# A nanobody interface on methylated-DNA–protein-cysteine methyltransferase

The target is an Actinomycetota methylated-DNA–protein-cysteine methyltransferase: MRVQSLAVPQATICLSAFTSPLGPMTLAAATGEGLPEGGAVVGTWFDGQRHDRAGLTSDARPVAPGAADEPPVLAQARAWLERYFDGEDPGPTPGLAVAGTDFQQRVWERLRTIPRGQTTTYGRIAADLAAATGRPASARAVGVAVGRNPVSVLVPCHRVIRANGALTGYAGGPERKAALLRLEGFVVLV

The starting binder is a 121-residue nanobody: QVQLVESGGGMVQPGGSLRLSCAASGFTFSDGNMSWVRRAPGKGPEWVSTIDGGTGIISYAESVEGRFTISRDNAKNTLYLQMNSLKPEDTALYYCAKIIPRSIGDPKDYWGQGTQVTVSS

The target surface of interest includes a helix bearing A179, R182 and L183, followed by a largely hydrophobic tail from G185 to L189. Nearby lie P21, L22, F85, D86 and the loop around G117 and Q118. Numbering runs sequentially along each chain and follows no antibody convention.

All structures and binding effects here are computed, not measured. Each mutant is built on, and compared with, the best design so far, the incumbent.

## CDR3 and position 59 of CDR2

The first mutant is A97M/R102V, both in CDR3. The starting design has no reliable placement on the target, so its residues have no assignable contacts. In silico, affinity declines relative to the incumbent. The mutant's placement is also uncertain, leaving no structural explanation.

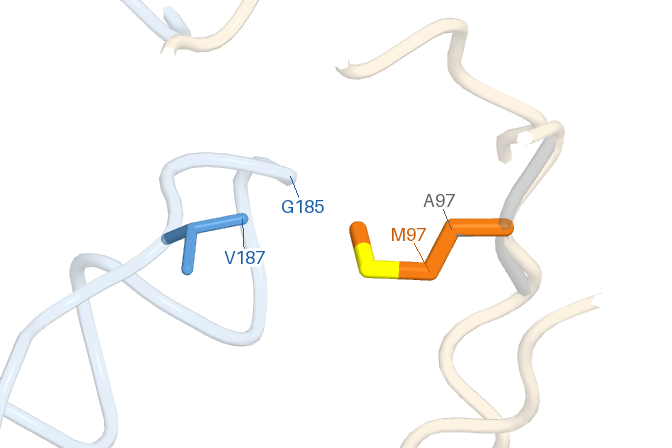
A97M near target G185 and V187, with the old binder laid onto the new pose; the old side chain is gray, the new one orange and target residues blue. Each close-up shows one of several predicted models, with close polar atoms joined by dashes; the discussion ignores those that don't recur across predictions.

S59E/D109E puts glutamates in CDR2 and CDR3. The predicted effect on binding is negative. One mutation adds a charge and the other extends an existing one, but without a trustworthy pose neither can be blamed.

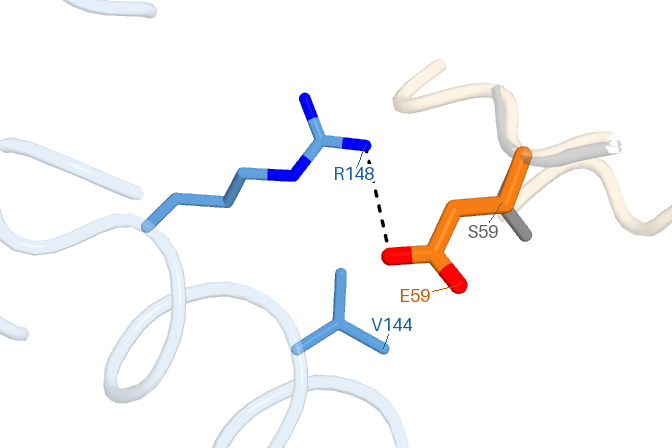
S59E near target V144 and R148, with the old binder laid onto the new pose.

I99V/P101A trims two CDR3 side chains. Next to the incumbent, this mutant is expected to bind worse. It finds no convincing pose either, so the cause stays open.

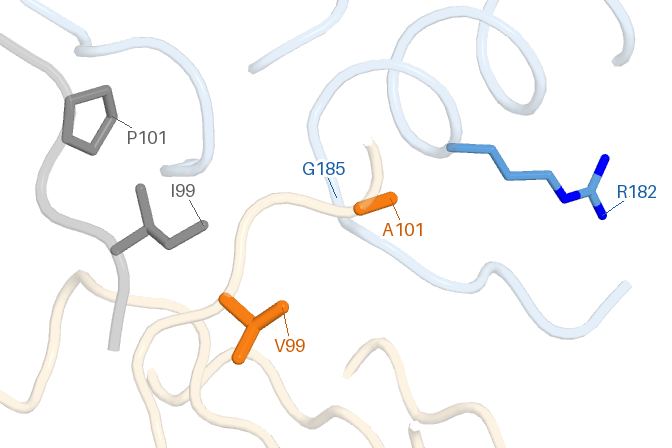
I99V/P101A near target R182 and G185, with the old binder laid onto the new pose.

S59T/I104F adds a methyl group in CDR2 and an aromatic ring in CDR3. Computed affinity falls below the incumbent's. The placement remains too doubtful for contacts to explain why.

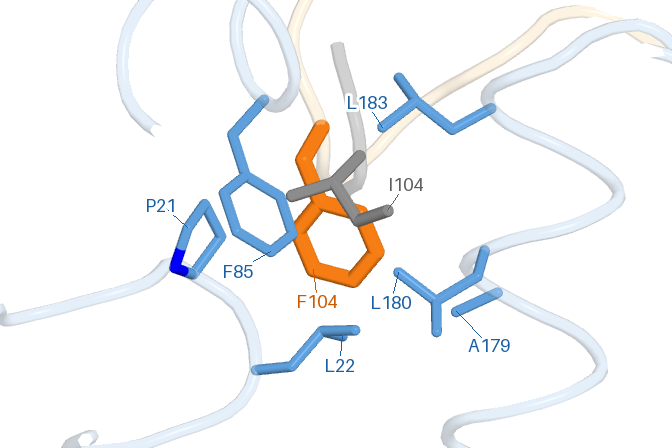
I104F with target P21, L22, F85, A179, L180 and L183.

P107I exchanges a CDR3 proline for a branched hydrophobic residue. The modelled effect on binding is strongly positive, and this mutant becomes the incumbent. The nanobody now has a well-defined pose, with I107 resting on target R182 and L183. Isoleucine plausibly suits the leucine and the aliphatic stem of the arginine, while removing proline may also let the loop take a better shape.

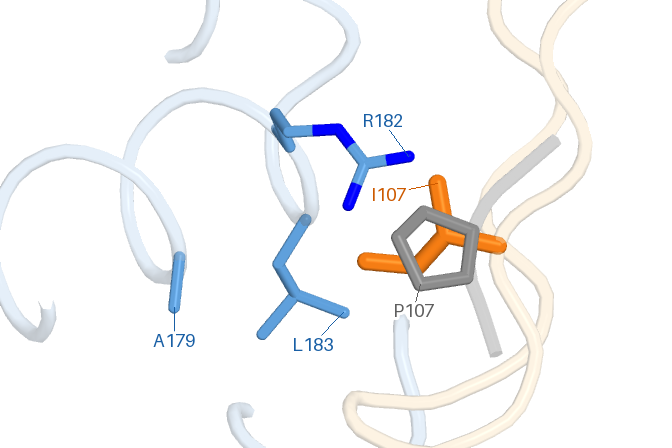
P107I with target A179, R182 and L183.

S103N, made with I107 in place, alters a CDR3 serine that lies against target D86. The mutant is predicted to bind about as well as the incumbent and is not carried forward. N103 keeps the same contact, suggesting room for either small polar side chain.

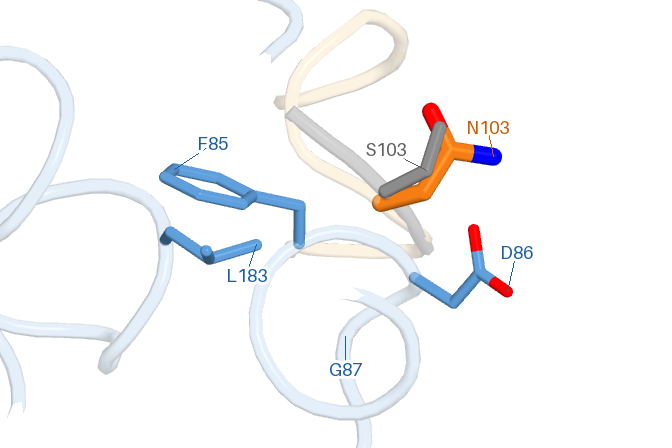
S103N with target F85, D86, G87 and L183.

## Across the target's Q118 loop and R182 helix

N33Q/D52V changes CDR1 and CDR2. Binder N33 hydrogen-bonds to the backbone of target G117 and G185 and sits against the latter, while binder D52 only grazes target Q118. In silico, affinity drops steeply. Q33 still meets G185 but loses the hydrogen bonds, and V52 has no lasting partner. Binder I57 also leaves target P115, and binder S59 loses its hydrogen bond to Q118. This wider loosening of CDR2 may explain the drop, though neither mutation is isolated.

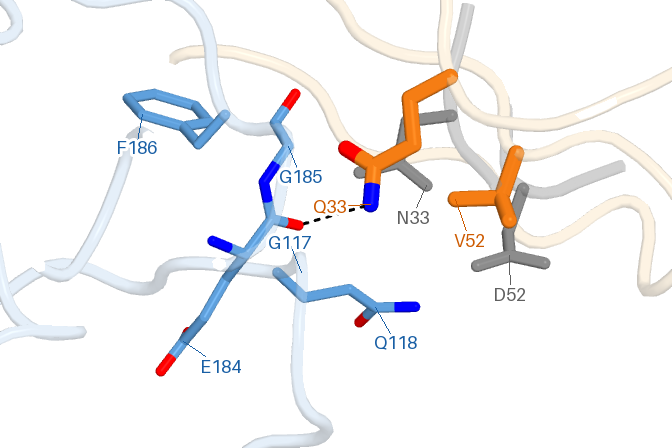
N33Q/D52V with target G117, Q118, E184, G185 and F186.

I107L/D109K addresses the helix contacts: binder I107 leans on target R182 and L183, and binder D109 forms a salt bridge with R182. The predicted effect is strongly negative, and the pose becomes uncertain. A lysine facing an arginine would turn attraction into repulsion, although leucine's different branching could also contribute.

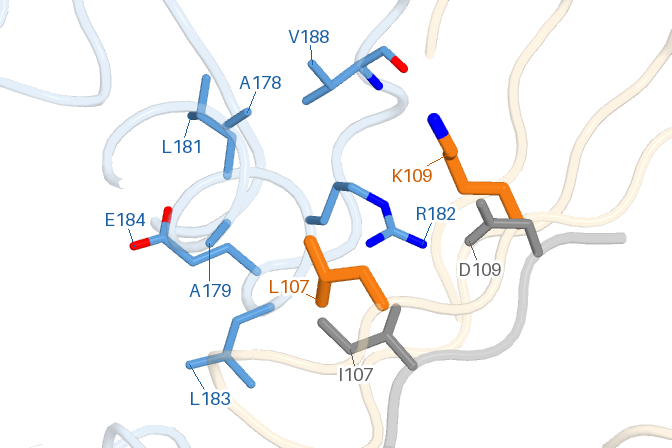
I107L/D109K laid onto the earlier design's pose, with target residues including A179, R182 and L183.

P101W/I104V enlarges one CDR3 residue and shrinks another. P101 touches target L183 and G185. I104 nestles among target P21, L22, F85, A179 and L183, with a main-chain hydrogen bond to the backbone of F85. Next to the incumbent, the mutant is expected to bind far worse, and it has no reliable placement. Tryptophan may be too bulky, valine may underfill the hydrophobic pocket, or both.

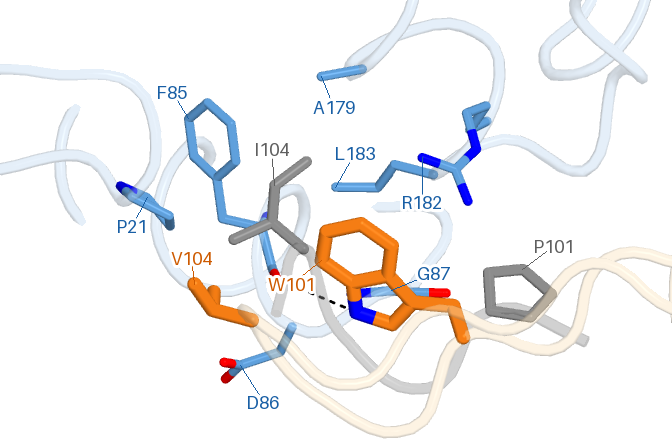
P101W/I104V with target residues including P21, F85, A179 and L183.

D52K/S59T alters two CDR2 neighbours of target Q118, which D52 brushes and S59 hydrogen-bonds. Computed affinity declines. The nanobody adopts a different pose, where K52 forms a salt bridge with target D86 and T59 contacts and hydrogen-bonds target E88. These attractive pairs apparently fail to make up for leaving the previous arrangement.

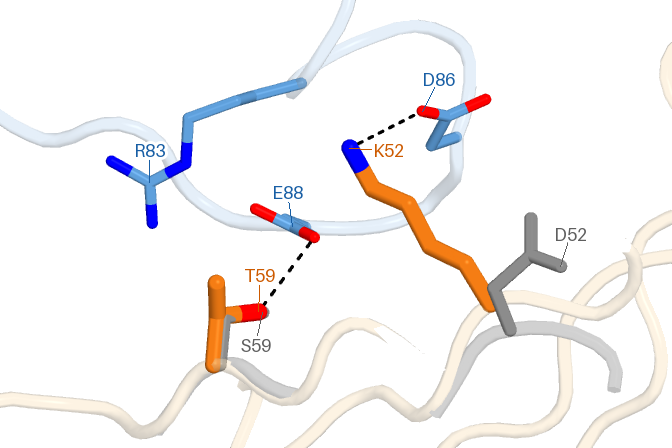
D52K/S59T near target R83, D86 and E88, with the old binder laid onto the new pose.

R102K/D109W changes CDR3's R102, which skims target D86 and G87, and D109, the salt-bridge partner of target R182. The modelled effect is strongly negative, with no dependable pose. Since the lysine conserves the charge at a marginal contact, replacing the carboxylate with a bulky ring is the likelier cause, though it is not tested alone.

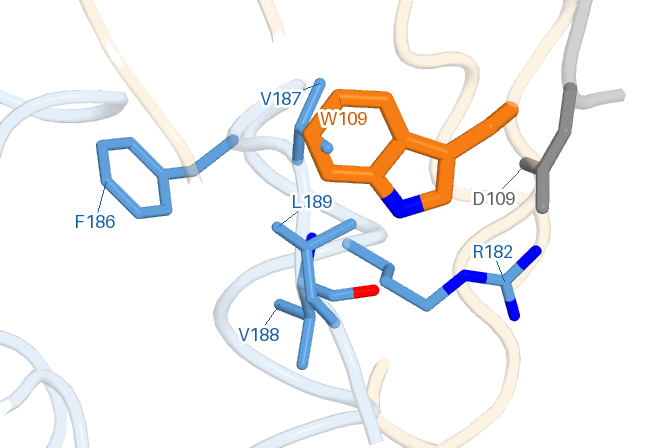
D109W laid onto the earlier design's pose, with target R182 and F186 through L189.

N33Q/S103G lengthens the binder amide that bridges the backbones of target G117 and G185, and removes the side chain lying against target D86. The mutant is predicted to bind far worse than the incumbent. Q33 now rests on target G117 and hydrogen-bonds to the backbone there and at R116, while G103 only brushes target F85, D86, G87 and L183. Glycine may cost both contact and loop rigidity, but its effect cannot be separated from the shift at position 33.

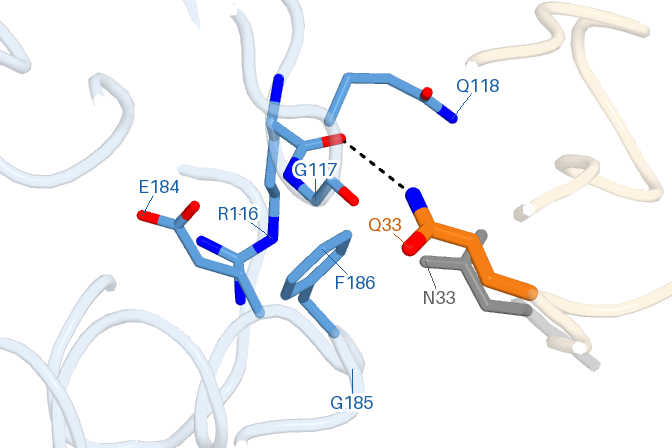
N33Q with target R116 through Q118 and E184 through F186.

## Around the target's G185 and V187

N33S/I99Q shortens that same bridging asparagine and changes CDR3's I99, which covers target G185 and V187. In silico, affinity falls sharply, and the pose is no longer well defined. Serine may not reach the target backbone, and glutamine would bring a polar amide onto a nonpolar patch.

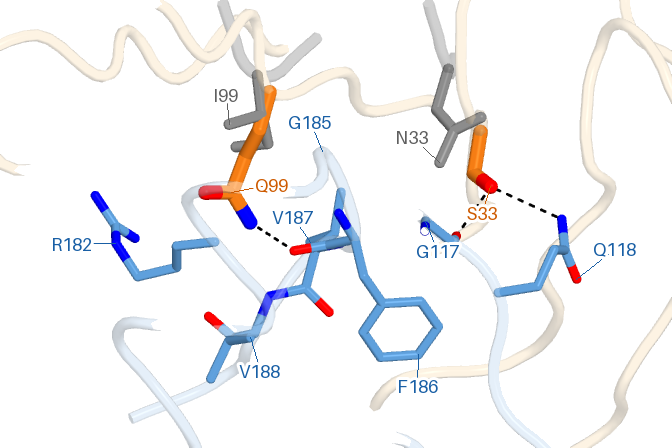
N33S/I99Q with target residues including G117, R182, G185 and V187.

I99H/I107D replaces two binder isoleucines, one over target G185 and V187, the other against target R182 and L183. The computed effect is strongly negative, again without a credible pose. Aspartate might seem a natural partner for R182, but the result suggests that hydrophobic contact matters more at one or both positions.

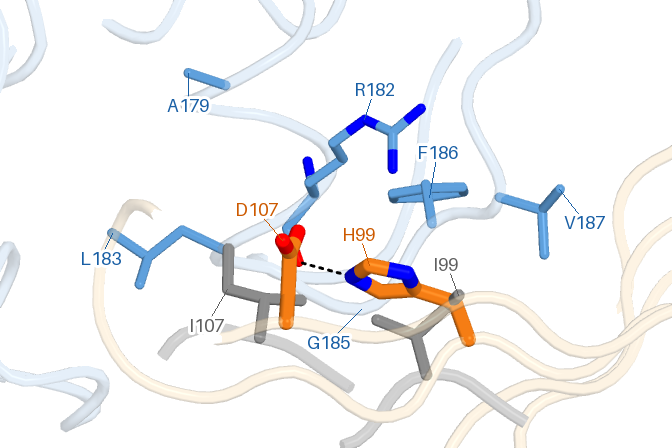
I99H/I107D with target A179, R182, L183 and G185 through V187.

S35I enlarges a CDR1 serine that sits against target V187. Next to the incumbent, the mutant is expected to bind far worse, and it cannot be placed reliably. Isoleucine and valine are chemically compatible, so the likely trouble is a lack of space or the loss of the serine hydroxyl.

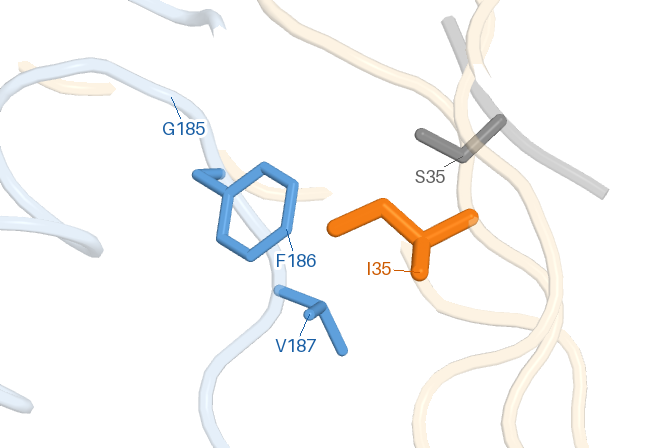
S35I with target G185, F186 and V187.

I58S/P101A reduces CDR2's I58, which grazes target Q118, and CDR3's P101, which contacts target L183 and G185. Computed affinity improves, and both mutations pass into the new incumbent. S58 remains marginal, and A101 keeps only the L183 contact. Meanwhile, binder N33 settles against target G117 and binder I99 reaches target R182. A small reseating of the loops may explain the gain, though neither mutation can claim it alone. P101A fared differently alongside I99V, but that mutant also lacked I107.

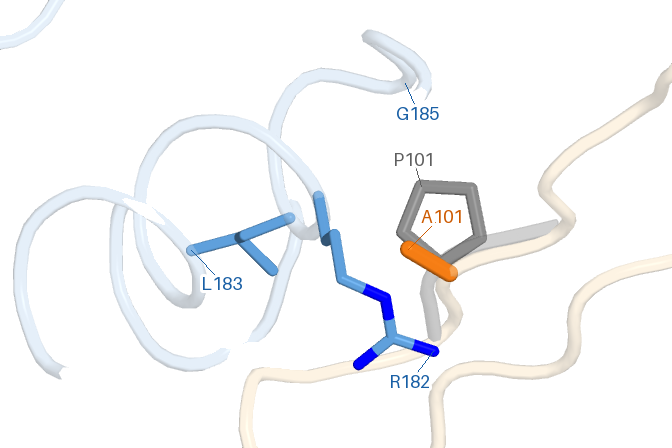
P101A with target R182, L183 and G185.

N33Q/G105N alters binder N33, now touching and hydrogen-bonded to target G117 and G185, and a CDR3 glycine with no persistent contact. The predicted effect is positive, and this mutant becomes the incumbent. Q33 stays against both target glycines but moves its hydrogen bonding to the backbone of target R116, while N105 just reaches target P21. These contacts do not clearly explain the gain. Since N33Q also appears in two much poorer mutants, the accompanying mutation or the background seems to decide the result.

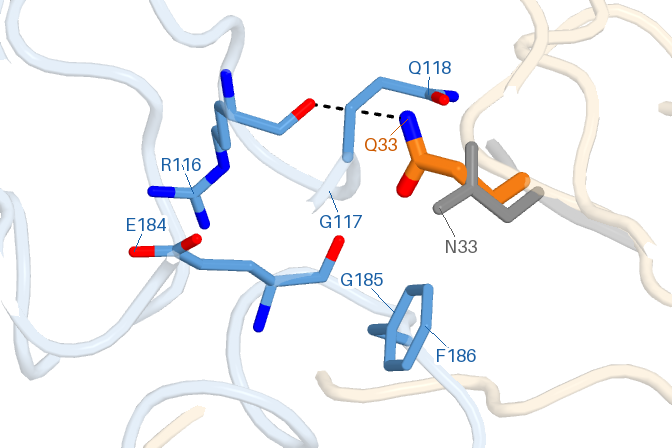
N33Q with target R116, G117, Q118, E184, G185 and F186.

S35F puts an aromatic ring on the binder position facing target V187. Next to the incumbent, the mutant is modelled to bind far worse. F35 spreads over target G185, F186 and V187, but binder W47 and T50 lose contact with F186, and binder Q33 loses its hydrogen bond to target R116. Taken with S35I, this suggests that bulk here props the surfaces apart.

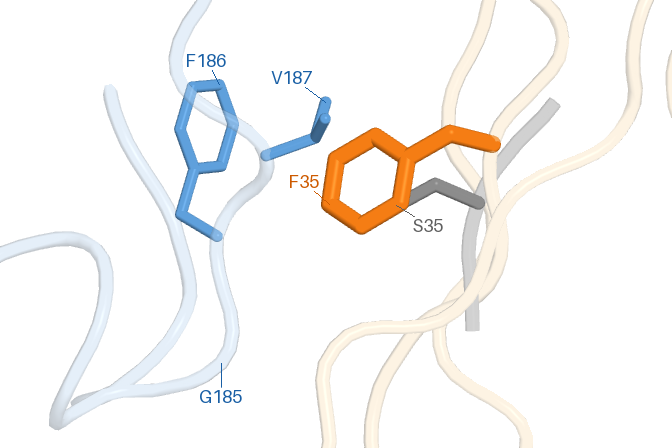
S35F with target G185, F186 and V187.

## The whole interface

The best design carries N33Q/I58S/P101A/G105N/P107I. It has a confidently modelled interface and is predicted to bind far better than the start.

Its sequence is: QVQLVESGGGMVQPGGSLRLSCAASGFTFSDGQMSWVRRAPGKGPEWVSTIDGGTGISSYAESVEGRFTISRDNAKNTLYLQMNSLKPEDTALYYCAKIIARSINDIKDYWGQGTQVTVSS

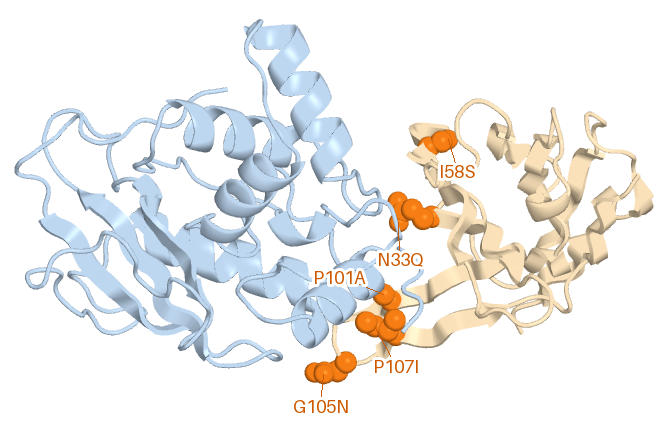
The final complex, with the target pale blue, the binder pale orange and side chains that differ from the start as orange spheres.

The predictions favor a CDR3 that lays aliphatic side chains along the target's helix. Binder I107 on target R182 and L183 has the clearest support, as the only single mutation that brings a gain. Paired mutations are consistent with keeping binder I104 in the pocket beside target F85, I99 over target G185 and V187, and an aspartate at 109 opposite target R182. Alanine fits at 101, and either serine or asparagine at 103.

Elsewhere, the favored design places an amide at 33 against the target backbone and keeps a small serine at 35. It cradles the target's tail, with binder W47 and T50 on F186 and binder V37, P45 and W111 on L189. Binder I57 and S59 hold target Q118, while binder Y60, E62 and E65 add polar contacts around target T121 and R124. The framework's role rests on the modelled structure alone, since no mutant probes it.

The predictions argue against bulk at 35 and, less directly, against polar replacements at 99 and 107, tryptophan at 101, glycine at 103 and loss of the negative charge at 109. They favor preserving the fit across helix, loop and tail over adding a local contact that disturbs it.